A minibinder against a Bacteroidota DUF4440 domain-containing protein

Target sequence: MDNKKLETLHSDLLKAWNNQDATKMASLFTDNGESIGFDGSLYKGRDEIEAEISKIFNHHQTAIYVWKVKDMRFLKPEVAILRAIVGMIPPGQKAINPAANAIQTITAVKQNDVWKVDLFQNTPAQFHGRPEMADEFTKELSALVK

Starting binder sequence, 86 residues: MSLRELAKQIDEEFVRVMKEAIEKMEGAKNQAEKMAIAAKAEEEFEQKVKNILKENGVGEEESKLILDIAQSEFAHRLVMLLYGVF

Modelled complex:
């Protein structure tokens, strides 16, 4: 079931982050996969992605992800787009910090019967003076924290 | 004062308060110290923005909107500094 495999690809990506496993996280990308990060930085290729993730883990005690998949669309049998909402719980805390809320989009390709991330986009969920929207976003994710 | 001039005043305080926070965090011994520095910076920036809005006679509804936007932008920058986000 490719829907489940696609959902697992996304959850494995975030679990690798939550375990501070840069090698595992980067291994989920295609060789030439790309990432557009939370700050808009573009990294091209699995090696650059691994290096950046490693650098973050070496310099920070990182927050952990909470996520909910919102959509999966197959453009072709071997090409798909997954969209999720995500939040993060800072180290030593029990609640999501809304400042790190994001919408994640992955473009995935199936290579040798294995789904991999070809493009990762981590778009800040900035509601531009609409705190009620930020609260609803956080509330939906917080229901998953237990 | 025009909205452009008001935004410029707020942006100047953003940069000043954030630069001080970054410098203090470089000297911090652990994450708890960094988080304390960040909390103080958020409080300082909030108060600076409130003062700017009051001094310029900005109405209550417009002030709430401007403050919310300014605080959101400040918090986004602090998240990058404290935790690193990919």
């Amino acid at each position: 079931m490719d829907n489940k495999k696609l959902e697992t690809l996304h959850s494995d990506l975030l679990k690798a982050w939550n375990n501070q496993d840069a090698t595992k996280m980067a291994s989920l990308f295609t060789d030439n996969g790309e990432s557009i990060g939370f700050d808009g930085s573009l990294y091209k290729g699995r090696d650059e992605i691994e290096a950046e993730i490693s650098k973050i883990f070496n310099h920070h005690q990182t927050a952990i992800y909470v996520w909910k998949v919102k959509d999966m669309r197959f453009l072709k049998p071997e090409v798909a787009i997954l969209r999720a909402i995500v939040g993060m719980i800072p180290p030593g805390q029990k609640a999501i910090n809304p400042a790190a809320n994001a919408i994640q989009t992955i473009t995935a390709v199936k290579q040798n019967d294995v789904w991999k991330v070809d493009l990762f986009q981590n778009t800040p969920a900035q509601f531009h003076g609409r705190p009620e929207m930020a609260d609803e976003f956080t509330k939906e994710l917080s229901a998953l924290v237990k | 004062m025009s909205l452009r001039e008001l935004a410029k005043q707020i942006d100047e305080e953003f940069v000043r308060v954030m630069k001080e926070a970054i410098e203090k965090m470089e000297g911090a011994k652990n994450q708890a110290e960094k988080m304390a520095i960040a909390a103080k910076a958020e409080e300082e920036f909030e108060q600076k923005v409130k003062n700017i809005l009051k001094e310029n006679g900005v109405g209550e509804e417009e002030s709430k909107l401007i403050l919310d936007i300014a605080q959101s932008e400040f918090a986004h920058r602090l998240v990058m500094l404290l935790y690193g986000v990919f």

The binder meets the target with its third helix and the short tail after it. The helix runs past target Gly129, Gln126, Phe38, Ala99 and Pro90, and the tail reaches a pocket lined by target Trp17, Ile53, Ile56 and Phe120. All structures and outcomes here are computed predictions, unverified by measurement. Each trial makes substitutions in the parent sequence, the best binder so far, and is compared with it.

Trial 1. Does Q31N/M80I/Y83E reduce the binder's affinity for the target?

Result: Yes, predicted affinity decreases. Binder Tyr83 lies against target Pro90 and Pro91, whereas Glu83 touches Ala63 and Pro90. Ile80 keeps Met80's contact with target Asp39 but loses Phe38, and position 31 only grazes the target either way. Replacing an aromatic ring with a charge beside prolines is plausibly costly, though the three substitutions cannot be separated here. The parent is kept.

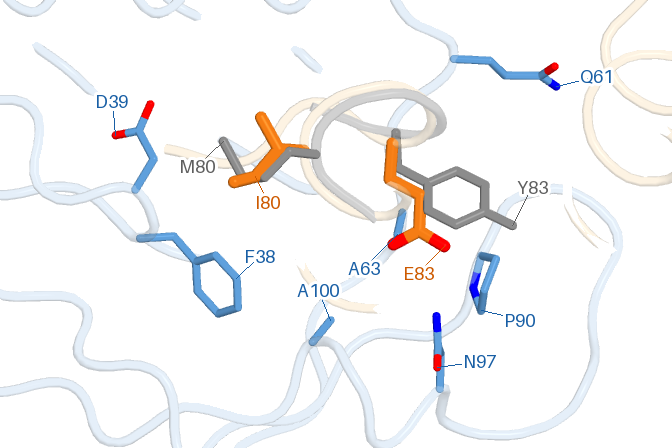
Y83E and M80I near target Phe38, Asp39, Ala63 and Pro90, with old side chains gray, new ones orange and target residues blue. Only one of the repeated predictions is pictured each time, with dashes for its possible hydrogen bonds; the text counts only contacts that most of the models share.

Trial 2. Does L78V/V85I strengthen or weaken the complex with the target?

Result: It strengthens the modelled complex. In the binder's tail, Val85 rests on target Phe38 and Met88, and the larger Ile85 also reaches Ala100, although neighboring Phe86 loses target Met25. Helix position 78 has no lasting target contact as leucine or valine. Either substitution could be responsible, and both pass into the parent sequence.

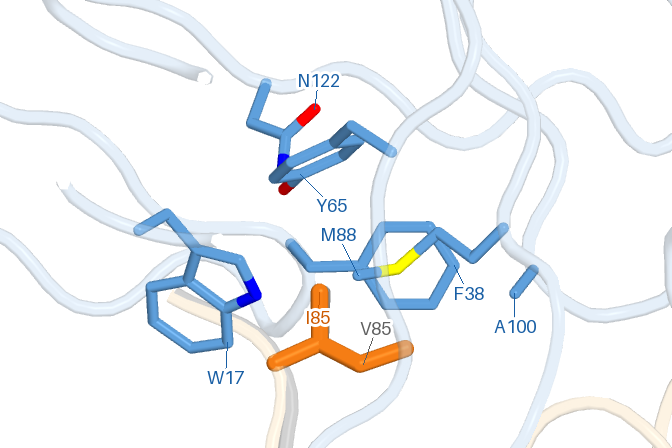
V85I among target Trp17, Phe38, Met88 and Ala100.

Trial 3. If I introduce D68Y, does binding go down?

Result: No, predicted binding holds steady. Asp68, in the binder's third helix, hydrogen-bonds to the backbone of target Gly129. Tyr68 instead lies against Gly129 and Pro131, so the new packing may roughly repay the lost bond. The parent keeps Asp68.

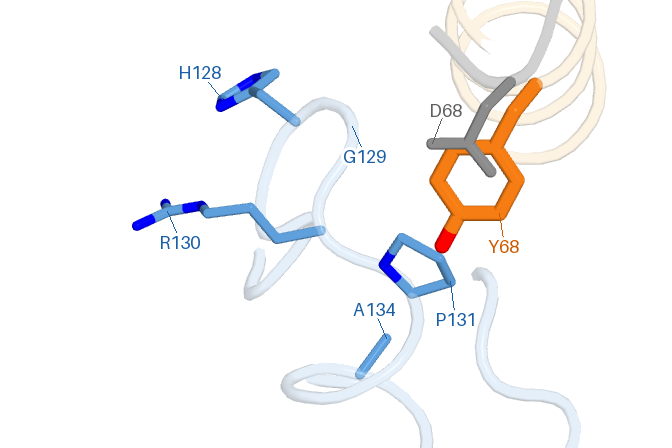
D68Y beside target Gly129, Arg130 and Pro131.

Trial 4. Does Y83N/I85M strengthen how the binder holds onto the target?

Result: No, binding is predicted to get weaker. Binder Met85 touches the same target residues as Ile85: Phe38, Met88 and Ala100. Asn83 gives up the tyrosine's contacts with target Pro90 and Pro91 for a hydrogen bond to the Gln61 backbone. Proline rings make good partners for an aromatic face, so position 83 is the likelier source of the loss. Neither substitution is kept.

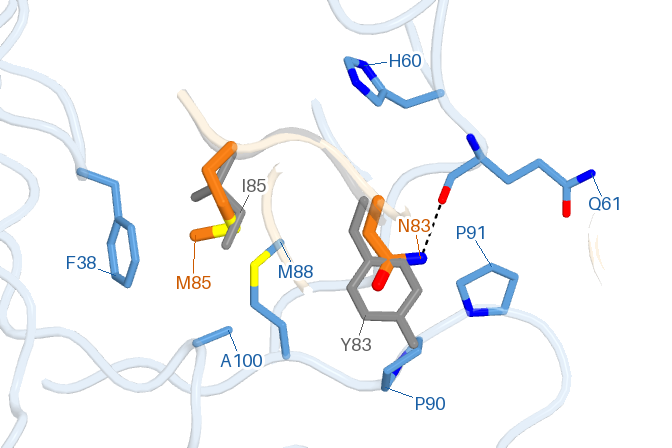
Y83N and I85M near target Phe38, Gln61, Met88, Pro90 and Pro91.

Trial 5. What is the consequence of H76Q for target engagement?

Result: Engagement is predicted to be stronger. His76, in the binder's third helix, sits against target Phe38, Pro124 and Gln126, and Gln76 retains Phe38 and Gln126. A flexible amide may suit this partly polar spot better than a rigid ring, but the contacts alone do not explain the gain. Gln76 joins the parent sequence.

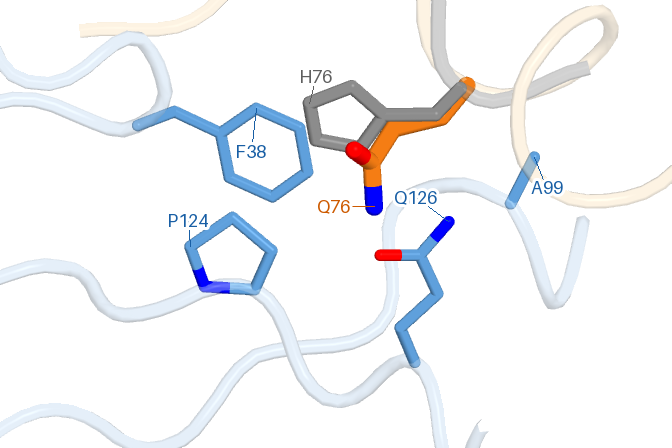
H76Q beside target Phe38, Pro124 and Gln126.

Trial 6. Should I expect A75L/Q76F/G84L to leave binding intact, or change it?

Result: Expect a large change for the worse. The model no longer places the binder reliably, so the new contacts are unknown. In the parent, binder Ala75 skims target Ala99, Gln76 meets Phe38 and Gln126, and Gly84 lies close to Trp17, Ile56, His60 and Thr62. All three substitutions add bulk, which suggests crowding, though none can be singled out. The parent stands.

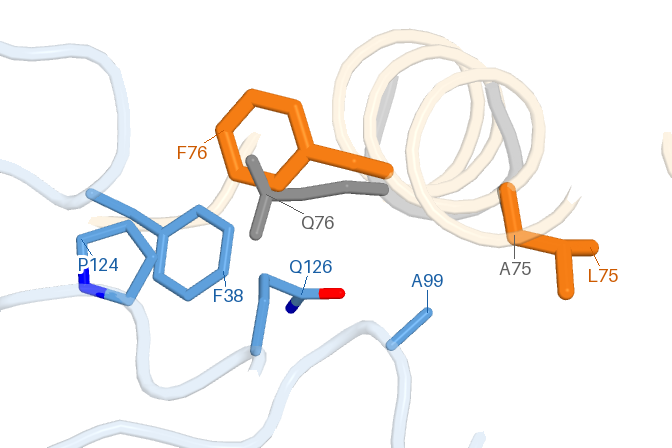
Q76F and A75L near target Phe38, Ala99, Pro124 and Gln126.

Trial 7. Does F86R reduce the binder's affinity for the target?

Result: Yes, computed affinity decreases. Phe86, the binder's last residue, fills the pocket formed by target Trp17, Ser35, Ile49, Glu52, Ile53, Ile56 and Phe120. Arg86 keeps the backbone hydrogen bonds to target Phe38 and Asn122, forms salt bridges with Asp39 and Glu52, and hydrogen-bonds to Tyr43, but it loses most of the pocket packing. These polar gains apparently cannot replace a buried hydrophobic group. Phe86 stays.

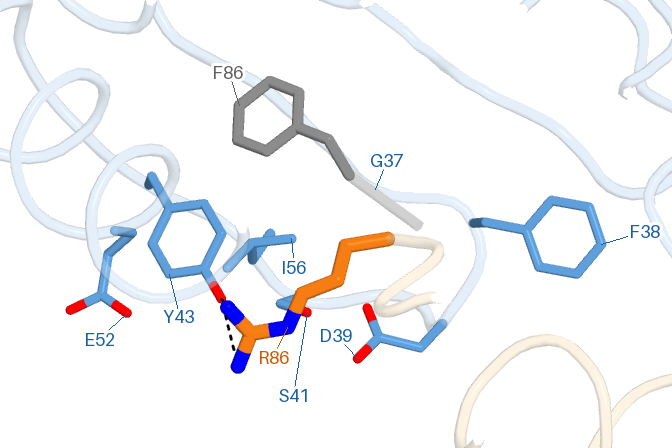
F86R among target Phe38, Asp39, Tyr43, Glu52 and Ile56.

Trial 8. Does K64A strengthen or weaken the complex with the target?

Result: It does neither in the model. Position 64, in the binder's third helix, makes no consistent target contact as lysine or alanine, so there is probably little to lose by trimming it. The parent is unchanged.

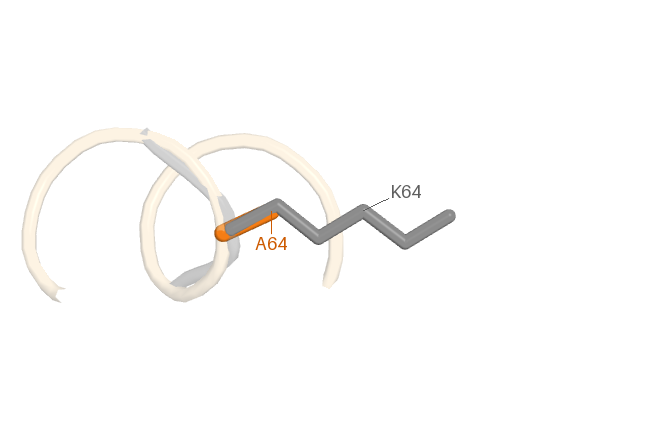
K64A, with no target residue close enough to be drawn.

Trial 9. If I introduce E46K, does binding go down?

Result: No, predicted binding stays level. This reverses a charge on the binder's second helix, but neither Glu46 nor Lys46 settles against the target, which likely explains the indifference. The parent keeps Glu46.

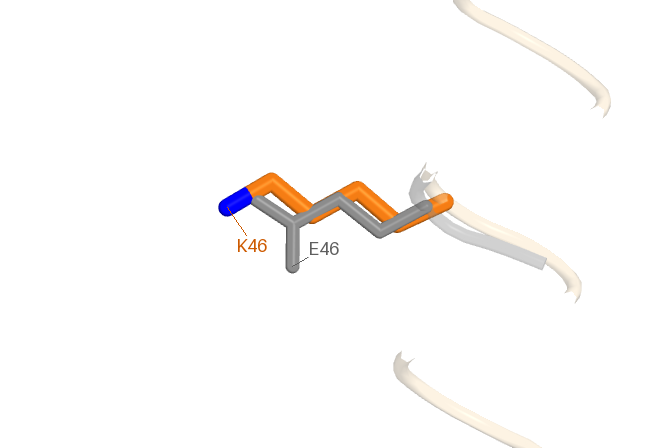
E46K, with no target residue near enough to appear.

Trial 10. Does I85M strengthen the binder's hold on the target?

Result: No, modelled binding stays roughly where it was. Like Ile85, binder Met85 covers target Phe38, Met88 and Ala100, so this patch seems to accept branched or unbranched hydrophobic side chains. Binder Tyr83 gains a hydrogen bond to target Gln93 and Phe86 regains Met25, without evident benefit. This points more firmly to Y83N as the cause of the loss in trial 4. Ile85 stays.

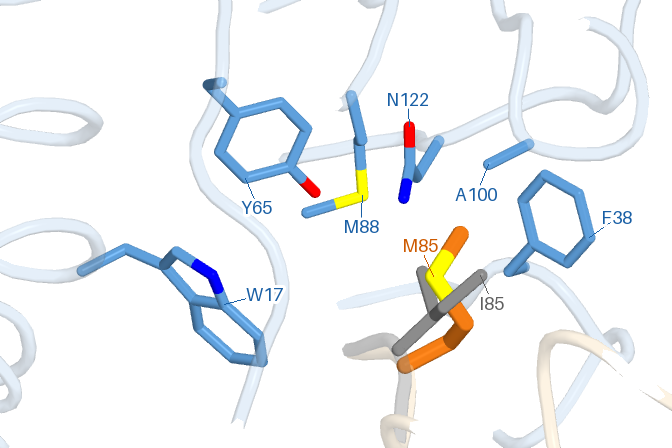
I85M among target Trp17, Phe38, Met88 and Ala100.

Trial 11. What does M25I/Q31L/M35E do to target engagement?

Result: The prediction is stronger engagement. On the binder's second helix, Gln31 only brushes target Gln61, whereas Leu31 packs against both Gln61 and Pro91. Binder position 35 stays marginal to target Gln93, and position 25, in the first helix, stays off the interface. Binder Phe86 loses its backbone hydrogen bond to target Phe38. The added nonpolar contact from Leu31 is an appealing explanation, but it is not tested alone. All three substitutions enter the parent sequence.

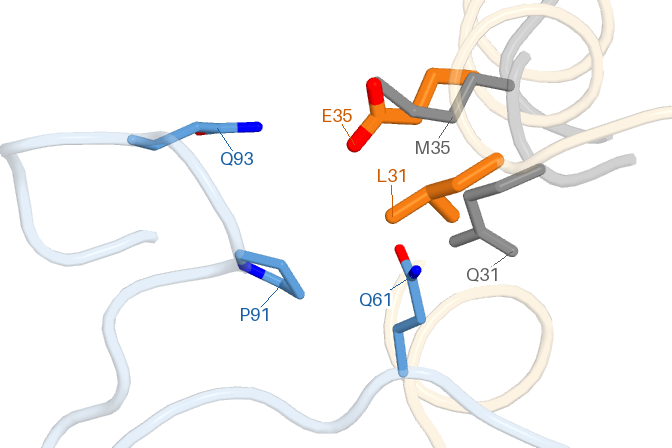
Q31L and M35E near target Gln61, Pro91 and Gln93.

Trial 12. Should I expect I85V to leave binding intact, or change it?

Result: Expect binding to be left intact. Binder Val85 holds target Phe38 and Met88 but falls short of Ala100, while Phe86 recovers its backbone bond to Phe38. The Ala100 contact thus seems dispensable in this parent, which cautions against crediting V85I alone for trial 2. The parent retains Ile85.

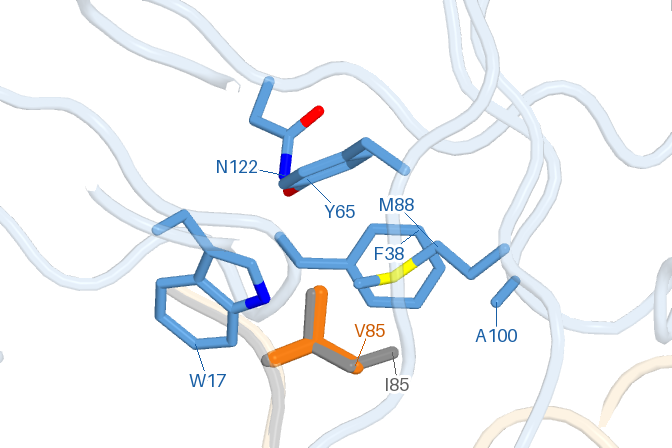
I85V among target Trp17, Phe38, Met88 and Ala100.

Trial 13. Does F86L reduce the binder's affinity for the target?

Result: No, predicted affinity seems steady. Binder Leu86 loses the phenylalanine's contacts with target Met25, Ser35, Ile49 and Glu52, but still meets Trp17, Ile53, Ile56 and Phe120. Its backbone keeps the bond to target Asn122 and regains the one to Phe38. Taken with F86R, this suggests that the pocket needs a hydrophobic occupant, which need not be aromatic. Phe86 remains.

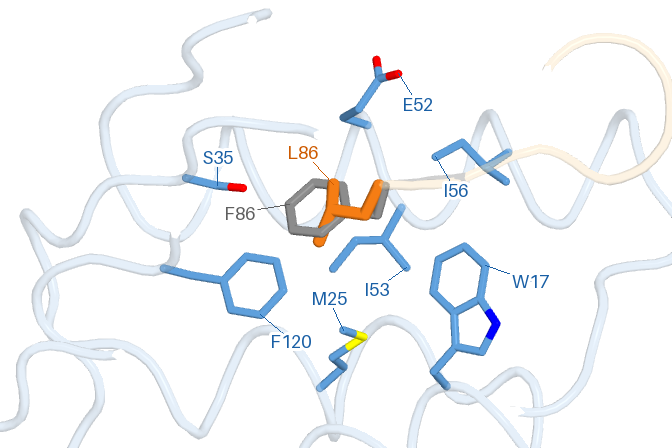
F86L in the pocket of target Trp17, Ile53, Ile56 and Phe120.

Trial 14. Does M80I strengthen or weaken the complex with the target?

Result: Neither, according to the prediction. Met80, in the binder's third helix, spans target Phe38 and Asp39, while Ile80 touches only Phe38. Nonpolar contact with that ring may be enough. In trial 1, on an earlier parent, Ile80 lost Phe38, so it is not wholly cleared of that decline, though Y83E looks the likelier cause. The parent keeps Met80.

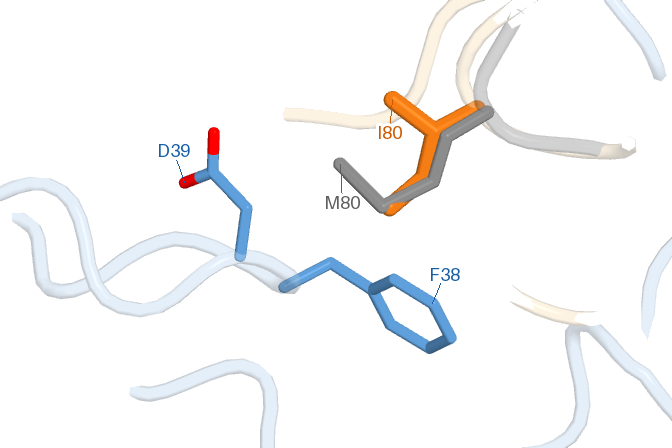
M80I beside target Phe38 and Asp39.

Trial 15. If I introduce E73H/G84T, does binding go down?

Result: Yes, predicted binding drops sharply. Binder Glu73 only skirts target Gln126 and His128, whereas His73 packs against His128. Thr84 presses on target Ile56 and His60, which Gly84 merely approaches, and hydrogen-bonds to His60. Meanwhile binder Phe86 shifts, losing target Ile49, Glu52 and Ile56 while gaining Tyr43 and the backbone bond to Phe38. Glycine's small size and backbone freedom may be needed to seat the tail, although His73 could share the blame. Neither substitution is kept.

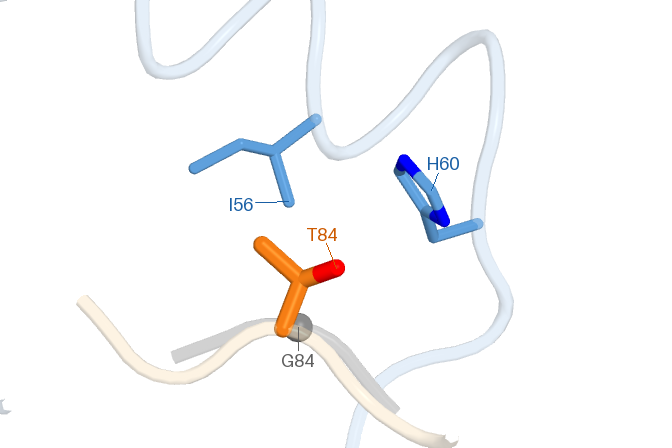
G84T beside target Ile56 and His60.

Trial 16. Does E35S/L81H/L82Y strengthen how the binder holds onto the target?

Result: No, modelled binding gets much weaker. Binder Leu81 and Leu82, at the end of the third helix, make only glancing target contact near His60. His81 adds a backbone hydrogen bond to target His60, Tyr82 and Ser35 of the binder remain peripheral, and Tyr83 gains target Thr62 and Ala63. These contacts do not account for the loss. The leucines may support the binder's own fold, but that is conjecture. The parent stands.

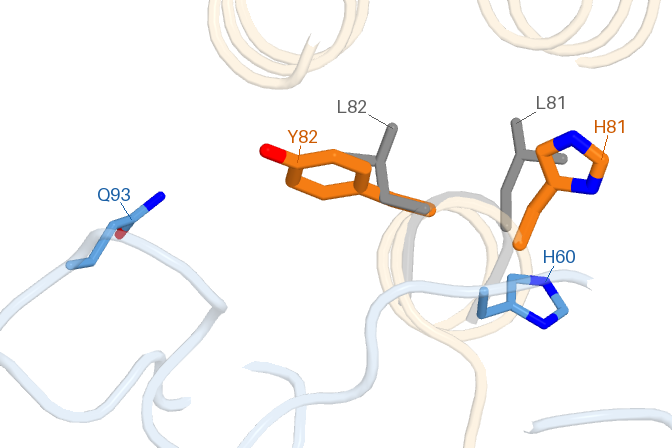
L81H and L82Y near target His60 and Gln93.

The best design overall comes from trial 11. It carries M25I/Q31L/M35E/H76Q/L78V/V85I and is predicted to bind far better than the starting binder, with a confidently modelled interface.

Final binder sequence: MSLRELAKQIDEEFVRVMKEAIEKIEGAKNLAEKEAIAAKAEEEFEQKVKNILKENGVGEEESKLILDIAQSEFAQRVVMLLYGIF

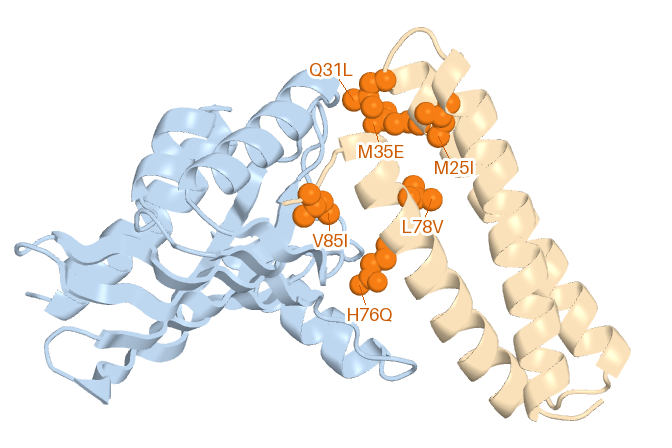
The whole final complex, with the target pale blue, the binder pale orange and side chains that differ from the start shown as orange spheres.

The predictions favor a hydrophobic anchor at binder position 86, phenylalanine or leucine, in the target pocket of Trp17, Ile53, Ile56 and Phe120, with its backbone bonded to Asn122. Next to it, isoleucine, valine or methionine at 85 covers target Phe38 and Met88, and methionine or isoleucine at 80 also serves against Phe38. Binder Tyr83 is favored on target Pro90 and Pro91, with Leu31 a plausible addition on Gln61 and Pro91. At binder position 76, glutamine beats histidine, and in the final model it hydrogen-bonds to target Gln126. Binder Val79 on target Ala99 and Ala100, Leu65 on Gly129 and Ile69 on His128 round out the packing but are never varied. Position 68 accepts aspartate or tyrosine, and positions 46 and 64 tolerate the substitutions tried.

The predictions disfavor arginine at binder position 86, even with its salt bridges. On the evidence of combined substitutions, they also argue against small polar or charged residues at 83, a side chain in place of Gly84, extra bulk at 75 and 76, and polar rings in place of Leu81 and Leu82.